# Antibody Fv variants against an HTH arsR-type domain-containing protein

The target was an HTH arsR-type domain-containing protein from Pseudomonadota.

Target sequence: MDEIFSKCDEATKFLKSFSNQNRLIILCCILDQKRNVTEITQLTGLPQASVSNQLALLRENKLIDCEKRHRERLYYIADPRVLEIMQLLHKFFCQ

Starting Fv, with heavy (HC) and light (LC) chains each numbered sequentially: VH: QVQLVQSGAEVKKPGASVKVSCKASGYTFTKYFIHWVRQAPGQGLEWMGRIYNKNGLTKYAPRLQDRVTMTRDTSTSTVYMELSSLRSEDTAVYYCARSHPDIGYWFDYWGQGTTVTVSS VL: DVVMTQSPLSLPVTLGQPASISCKSSQSLEMARGRNLLNWFQQRPGQSPRRLIYEASNRDSGVPDRFSGSGSGTDFTLKISRVEAEDVGVYYCMQYIETPATFGQGTRLEIK

Computed backbone of the complex, before any changes:
């Protein structure tokens, strides 16, 4: 059995995390600074419930994580593959 | 070319307010933050706060939040920083600098600085 | 807040000799493997700060290649391979991994 077929499911799941405009915008907001939900909501202009749901999805897939700092949770990029994808997208579309 | 041009020097008495402007050019103003950083004579750099030019949302350093107000005018691509209830320890050079949530843009450009002197 | 500590605070250097400035942070500045959210700035006498190095090791456009940055996590270094007269000034490290952005105390480089 070709191992490539088992890796296709994993790769597809990973890529689906980037195939949503709202998730991409949220990821952009935390590339250069850890941010809490309130700040991400303000920067993206999305409803807070939508931001929270997308953050939960990204965290469930271990692409981002959060840490408790005083009375807030700060979100940050945890999976270095996320950074590599976002850098490629920046190279392709922001040059 | 990116430029941040600040208003001129100010001399104020304790208890007064000062309003410093920072006019941006050469880039899309509403895509960036403007931060304010001050430097007392012979001292290091202190971050005061920032404003997101798209929607006017602000965040201030906790030590200053009761006295600082930042606003922007998108029609003139200008940010204003107002510091009230001035004290002698507010004597400093005040700088604006930009950032963007994307990679590589944190404080890549600074204004020329505005000297604010608070003396009795 | 993330505390940034520079050493030395005063750095007299003979013209043409190397200089090295240390910056330590109270917590890791690494965002995902390989990105360290630390910038170095040069402030020449009477001027506003100028960014030299971004993300710990990337030299800005127009910055001479005698300037280099290195380090990761909590320990960072700015090096000048051969100090020139125009390098006189104060050098600051800054973290921006979280708000508030914070600076080191500054290192004053002087020609002795």
């Amino acid at each position: 059995m070709d191992e490539i077929f088992s890796k296709c499911d994993e790769a597809t799941k990973f890529l689906k995390s980037f195939s949503n405009q709202n998730r991409l915008i949220i990821l952009c907001c935390i590339l250069d600074q850890k941010r809490n939900v309130t700040e991400i909501t303000q920067l993206t202009g999305l409803p807070q419930a939508s931001v929270s749901n997308q953050l939960a999805l990204l965290r469930e897939n271990k692409l981002i994580d959060c840490e408790k700092r005083h009375r807030e949770r700060l979100y940050y990029i945890a999976d270095p593959r996320v950074l590599e994808i976002m850098q490629l997208l920046h190279k392709f579309f922001c040059q | 070319q990116v430029q941040l041009v600040q208003s001129g020097a100010e001399v104020k008495k304790p208890g007064a307010s000062v309003k410093v402007s920072c006019k941006a050019s050469g880039y899309t103003f509403t895509k960036y933050f403007i931060h304010w950083v001050r430097q007392a004579p012979g001292q290091g750099l202190e971050w005061m706060g920032r404003i997101y030019n798209k929607n006017g949302l602000t965040k201030y350093a906790p030590r200053l939040q009761d006295r600082v107000t930042m606003t922007r005018d998108t029609s003139t691509s200008t940010v204003y920083m107002e510091l009230s209830s001035l004290r002698s320890e507010d004597t400093a050079v005040y700088y604006c600098a930009r950032s963007h949530p994307d990679i590589g843009y944190w404080f890549d450009y600074w204004g020329q600085g505005t000297t604010v002197t608070v003396s009795s | 807040d993330v505390v940034m500590t520079q050493s030395p605070l005063s750095l007299p250097v003979t013209l043409g000799q190397p200089a090295s400035i240390s910056c330590k942070s109270s917590q890791s500045l690494e965002m995902a493997r390989g990105r360290n959210l630390l910038n170095w700035f040069q402030q020449r006498p009477g001027q506003s700060p100028r960014r030299l190095i971004y993300e710990a090791s990337n030299r800005d456009s127009g910055v001479p290649d005698r300037f280099s940055g290195s380090g990761s996590g909590t320990d960072f270094t700015l090096k000048i391979s051969r100090v020139e007269a125009e390098d006189v000034g104060v050098y600051y490290c800054m973290q921006y991994i979280e708000t508030p952005a914070t600076f080191g105390q500054g290192t004053r480089l002087e020609i002795k």

All structures and binding effects described here were computed, and none was measured.

1. HC L57S, in CDR-H2, was predicted to be strongly beneficial and gave the best design so far. Serine lay against target Gln42, as leucine had. Nearby, HC Lys59 gained a salt bridge with target Glu39, while LC Met31 lost contact with target Tyr76. A small polar side chain may have suited this polar patch and left room for the charged pair to meet.

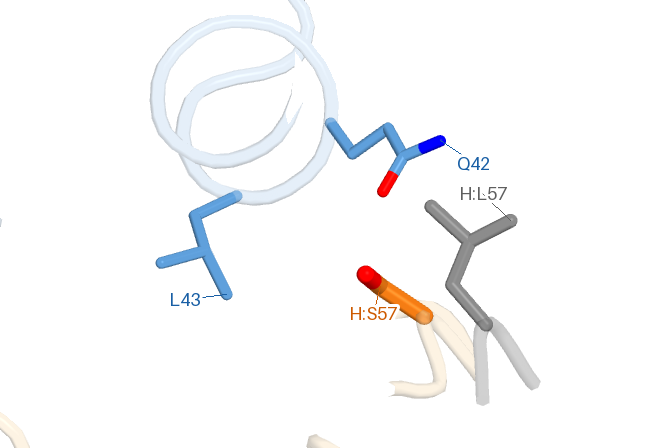
HC L57S beside target Gln42 and Leu43, with the old side chain gray, the new one orange and target residues blue. These views use one predicted model apiece and draw its polar contacts as dashes; only those that persist from model to model count as bonds in the text.

2. HC S57L with LC M31F/I97L was far inferior by the score and was dropped. The variant could not be placed reliably on the target. Previously, LC Met31 had nestled against target Gln33, Lys34 and Ile77, and LC Ile97 had paired its backbone with that of target Lys34. Reversing the favorable serine mutation probably contributed, but the three effects could not be separated.

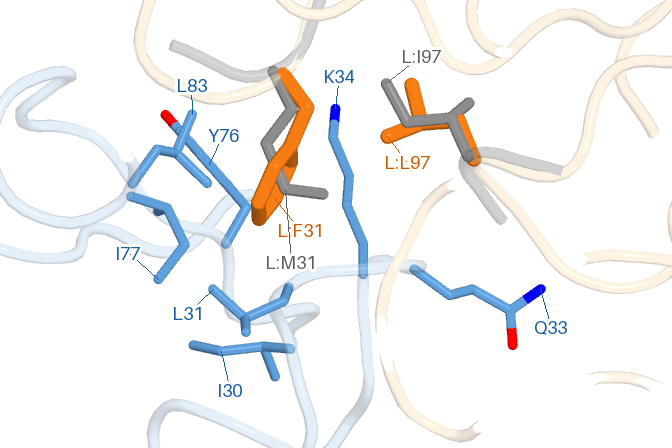
LC M31F/I97L overlaid on the earlier pose, near target Gln33, Lys34, Tyr76 and Ile77.

3. For HC H100K, in CDR-H3, the predicted effect was positive, and the mutation was kept. Both histidine and lysine only grazed target Asp32. Elsewhere, LC Ala32 gained a backbone hydrogen bond with target Ile77, and HC Asp102 lost its packing against target His90. A positive charge near the aspartate may have helped, though the direct contacts did not explain the gain.

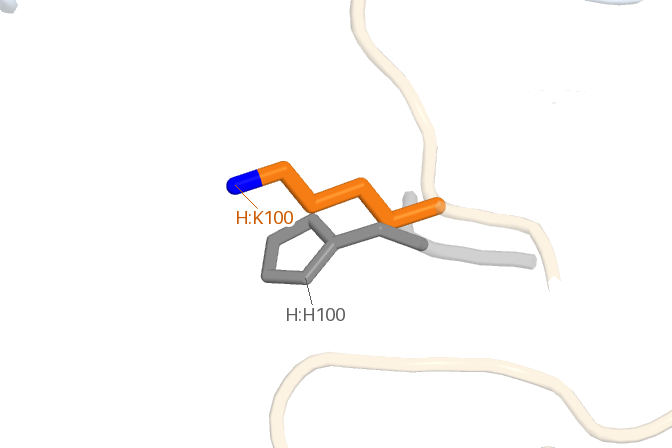
HC H100K, with no target residue near enough to be drawn.

4. With HC F33L/N55T and LC M31H, the modelled interface deteriorated sharply, leaving no trustworthy arrangement of the complex. In the best design so far, HC Phe33 rested on target Leu43, HC Asn55 hydrogen-bonded to the target backbone at Gln42 and Leu43, and LC Met31 touched target Gln33, Lys34, Tyr76 and Ile77. Disturbing any of these could have been costly, and all three residues were retained.

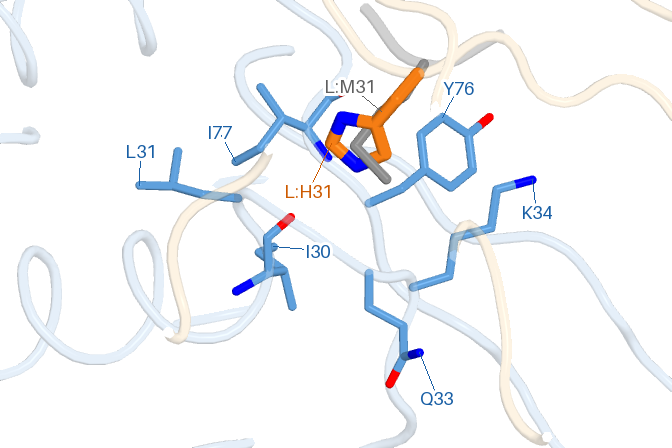
LC M31H superimposed on the earlier pose, among target Gln33, Lys34, Tyr76 and Ile77.

5. LC A32V/R35A/T99Q was predicted to be highly deleterious and was set aside. Its binding geometry was uncertain, so only the old contacts offered clues. Valine may have crowded the spot where LC Ala32 met target Ile77 and Pro80. Alanine could not reproduce the hydrogen bond from LC Arg35 to the target Leu31 backbone, and glutamine may have been too long to replace LC Thr99 in bonding to target Gln33.

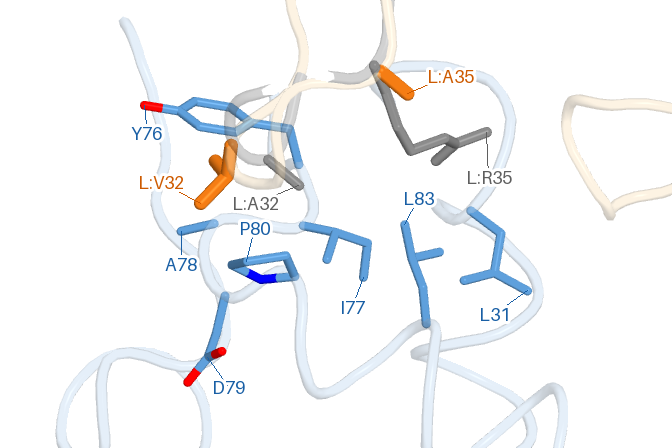
LC A32V/R35A laid over the earlier pose, with target Leu31, Ile77, Pro80 and Leu83.

6. LC I97M, in CDR-L3, was predicted to be neutral, so isoleucine stayed. Methionine preserved both the backbone hydrogen bond and the packing with target Lys34. Gains elsewhere, including a salt bridge from LC Glu98 to that lysine, came with loss of the bond between LC Ala32 and target Ile77. A bond between backbones needs no particular side chain, which may explain the tolerance.

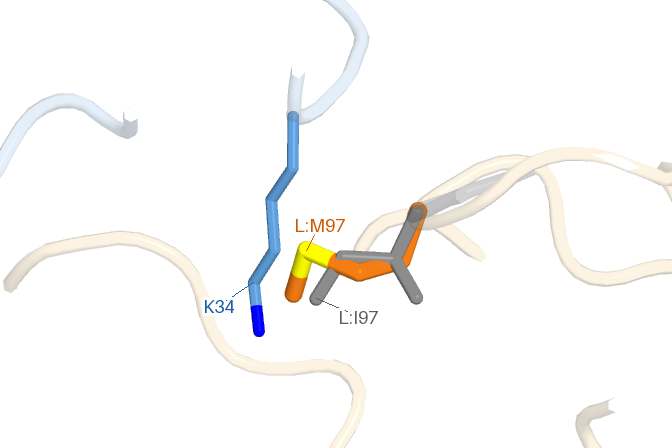
LC I97M next to target Lys34.

7. The modelled interface improved with HC Y52W/P101L and LC Y96Q, and this variant became the best design so far. HC Trp52 kept the contact with target Leu43 and added a hydrogen bond to its backbone. HC Leu101 settled against target Cys28 and Cys29, where proline had only skimmed the surface; a longer nonpolar side chain plausibly suited these helical cysteines. LC Gln96 exchanged packing on target Asp32 for a hydrogen bond to its backbone, and HC Asp102 regained target His90. This variant alone could not apportion the credit.

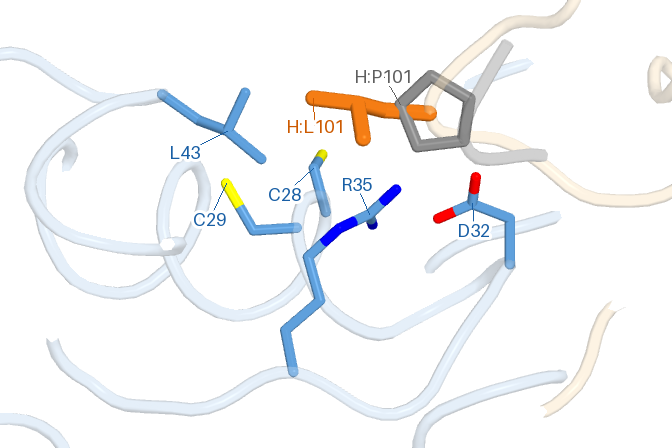
HC P101L with target Cys28, Cys29, Asp32, Arg35 and Leu43.

8. HC N55E had a negative predicted effect and was not kept. Asparagine had hydrogen-bonded to the backbone of target Gln42, whereas glutamate made only glancing contact with target Gln42 and Gly45. An amide can donate a hydrogen bond to a backbone carbonyl and a carboxylate cannot, which was a likely reason for the loss.

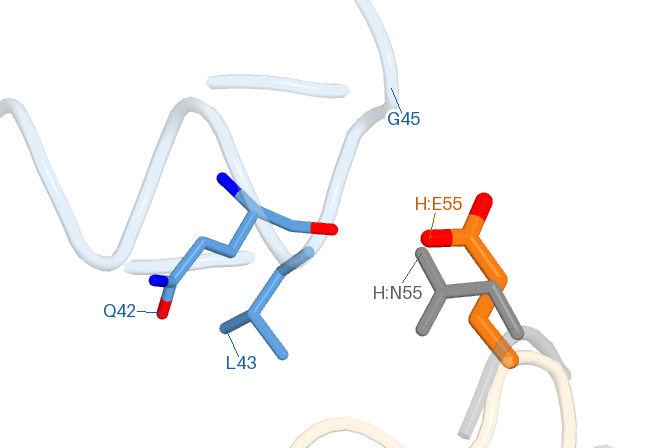
HC N55E near target Gln42, Leu43 and Gly45.

9. The reversion LC Q96Y was about equal by the score, and glutamine remained. Tyrosine gave up the bond to the target Asp32 backbone, but its own backbone still bonded to target Gln33, and LC Arg33 gained packing against target Pro80. This suggested that the gain in variant 7 came mainly from one or both HC mutations.

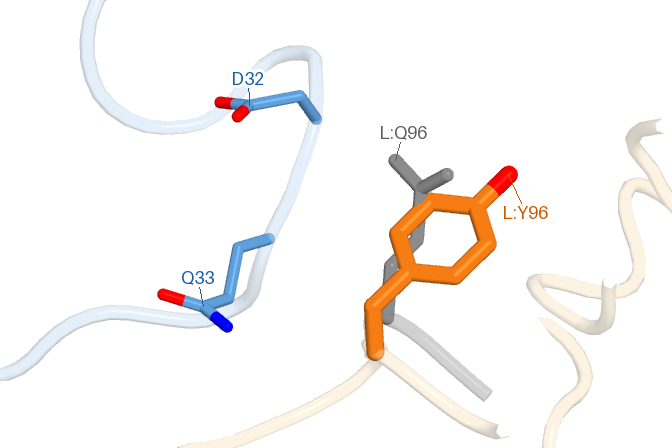
LC Q96Y beside target Asp32 and Gln33.

10. HC D102Q left the predicted binding essentially unchanged and was not adopted. Glutamine still leaned on target His90 but lacked the hydrogen bond that aspartate had made to it. LC Arg35 also lost its bond to the target Leu31 backbone. Neither these bonds nor the negative charge appeared essential in this setting.

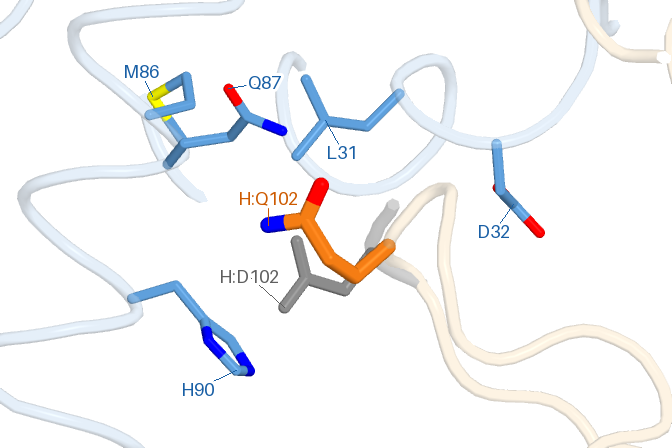
HC D102Q with target Leu31, Met86, Gln87 and His90.

11. The predicted effect of LC Q96E was strongly negative, so glutamine again stayed. No dependable model of the complex emerged. Glutamate has nearly the shape of glutamine, but it could not have donated a hydrogen bond to the target Asp32 backbone and would have brought a negative charge near that acidic residue. Since tyrosine had managed without the bond, repulsion or burial of the charge was the likelier cause.

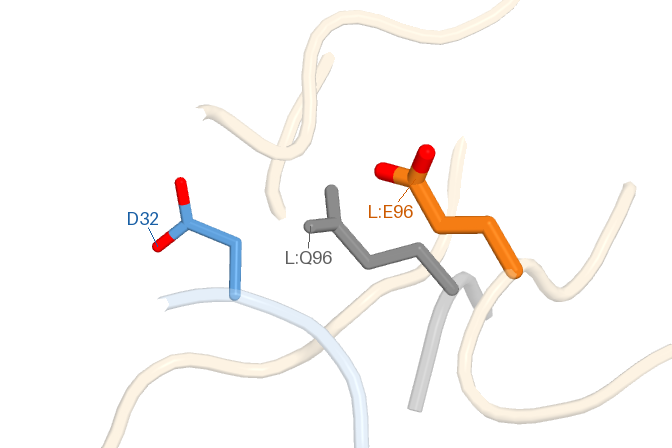
LC Q96E placed on the earlier pose, beside target Asp32.

12. HC N55S/L101Q with LC R33I was markedly inferior by the score and was discarded. HC Ser55 lost the bond to the target Gln42 backbone, HC Gln101 merely brushed the cysteines that leucine had covered, and LC Ile33 lost a faint contact with target Pro80. The hydrogen bond from HC Trp52 to target Leu43 and the packing of LC Ala32 on target Ile77 also disappeared. Shortening a donor and making a nonpolar contact polar may both have hurt, although neither was tested alone.

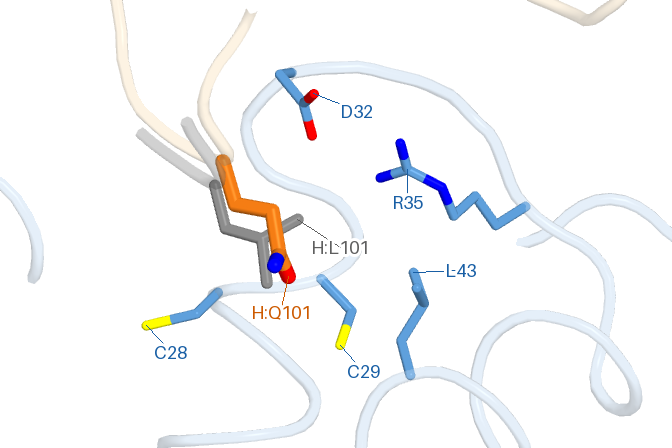
HC L101Q near target Cys28, Cys29 and Asp32.

13. HC R50Y, in CDR-H2, was predicted to be neutral, and arginine was retained. Arginine had formed a salt bridge with target Glu39 while sitting close to the like charge of target Arg35. Tyrosine hydrogen-bonded to target Glu39 and lay against both it and target Leu43, while HC Ser57 gained a bond to the target Gln42 backbone. New contacts and relief from repulsion may have roughly repaid the lost salt bridge.

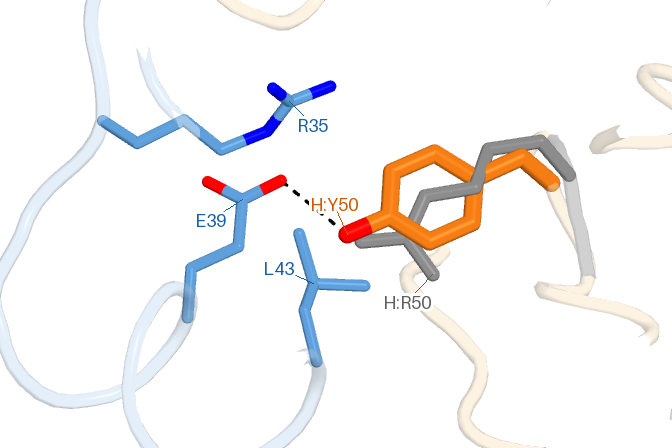
HC R50Y with target Arg35, Glu39 and Leu43.

14. LC M31W, in CDR-L1, made the modelled interface deteriorate greatly and was rejected. Methionine had fitted against target Gln33, Lys34 and Tyr76. The Fv now sat differently, with tryptophan against target Leu31, Met86, Gln87 and His90. The bulky, rigid indole probably did not fit the space occupied by the flexible methionine.

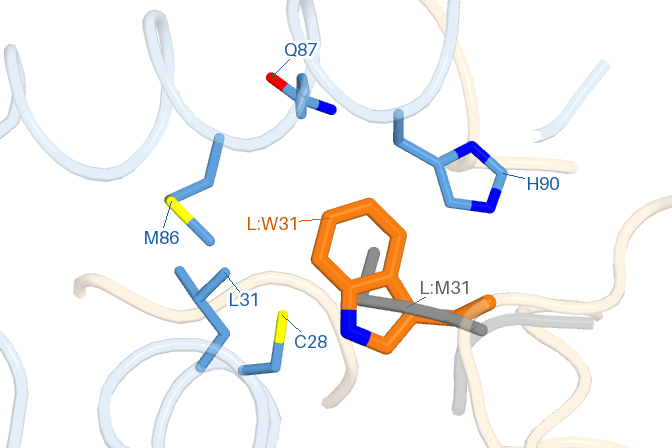
LC M31W, with the previous binder overlaid on the variant's pose, near target Leu31, Met86, Gln87 and His90.

15. HC F33R with LC R33S/I97Y was predicted to be severely deleterious and was not carried forward. Its position on the target could not be established. Arginine put a charge where HC Phe33 had covered the nonpolar target Leu43, and tyrosine added bulk where LC Ile97 had met target Lys34. LC Arg33 had only lightly touched target Pro80, making it a less obvious suspect, but no mutation was isolated.

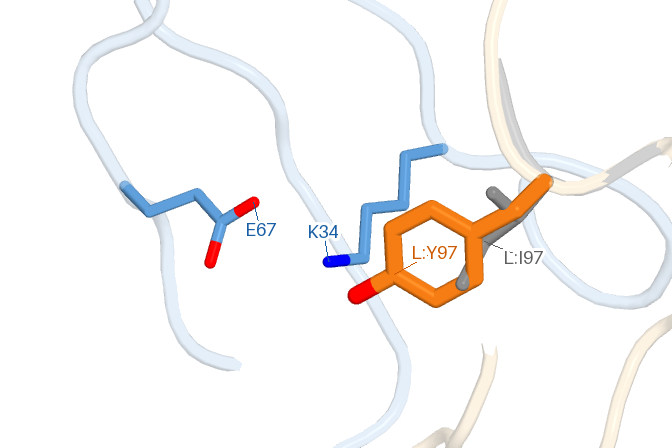
LC I97Y set onto the earlier pose, with target Lys34 and Glu67.

The best design overall was variant 7, carrying HC Y52W/L57S/H100K/P101L and LC Y96Q. It was far superior to the start by the score, and its interface was predicted with confidence.

Final sequence: VH: QVQLVQSGAEVKKPGASVKVSCKASGYTFTKYFIHWVRQAPGQGLEWMGRIWNKNGSTKYAPRLQDRVTMTRDTSTSTVYMELSSLRSEDTAVYYCARSKLDIGYWFDYWGQGTTVTVSS VL: DVVMTQSPLSLPVTLGQPASISCKSSQSLEMARGRNLLNWFQQRPGQSPRRLIYEASNRDSGVPDRFSGSGSGTDFTLKISRVEAEDVGVYYCMQQIETPATFGQGTRLEIK

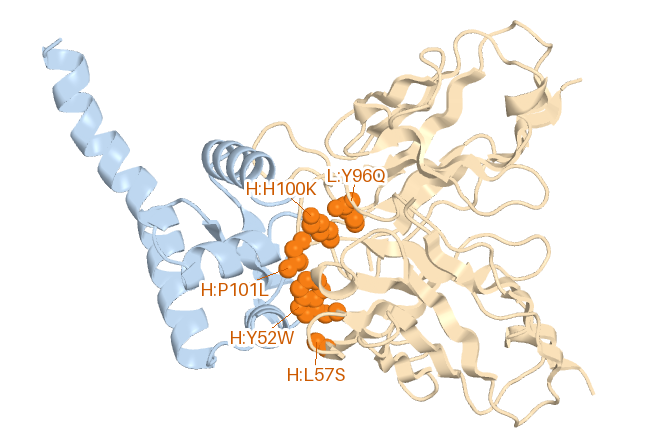
The whole final complex, with the target pale blue, the binder pale orange and side chains that differ from the start as orange spheres.

Around target Glu39, Gln42 and Leu43, the predictions favored aromatic residues at HC 33 and 52, asparagine at HC 55, and a small polar serine at HC 57 near the salt-bridging HC Lys59. In CDR-H3 they preferred lysine to histidine at HC 100, with nonpolar HC Leu101 against the target cysteines and HC Trp106 on target Asp32 and Gln33. The support for HC 33, 52 and 101 came only from combined mutations, and HC 59 and 106 were never varied.

Along target Leu31 to Lys34, the favored design used a flexible methionine at LC 31, backbone hydrogen bonds from an uncharged LC 96 and a nonpolar LC 97, and hydrogen bonds from LC Arg35 and Thr99. HC 50 and 102 and LC 96 and 97 each tolerated an alternative. The clearest things to avoid, according to the predictions, were leucine at HC 57, tryptophan at LC 31, and an acidic side chain at HC 55 or LC 96.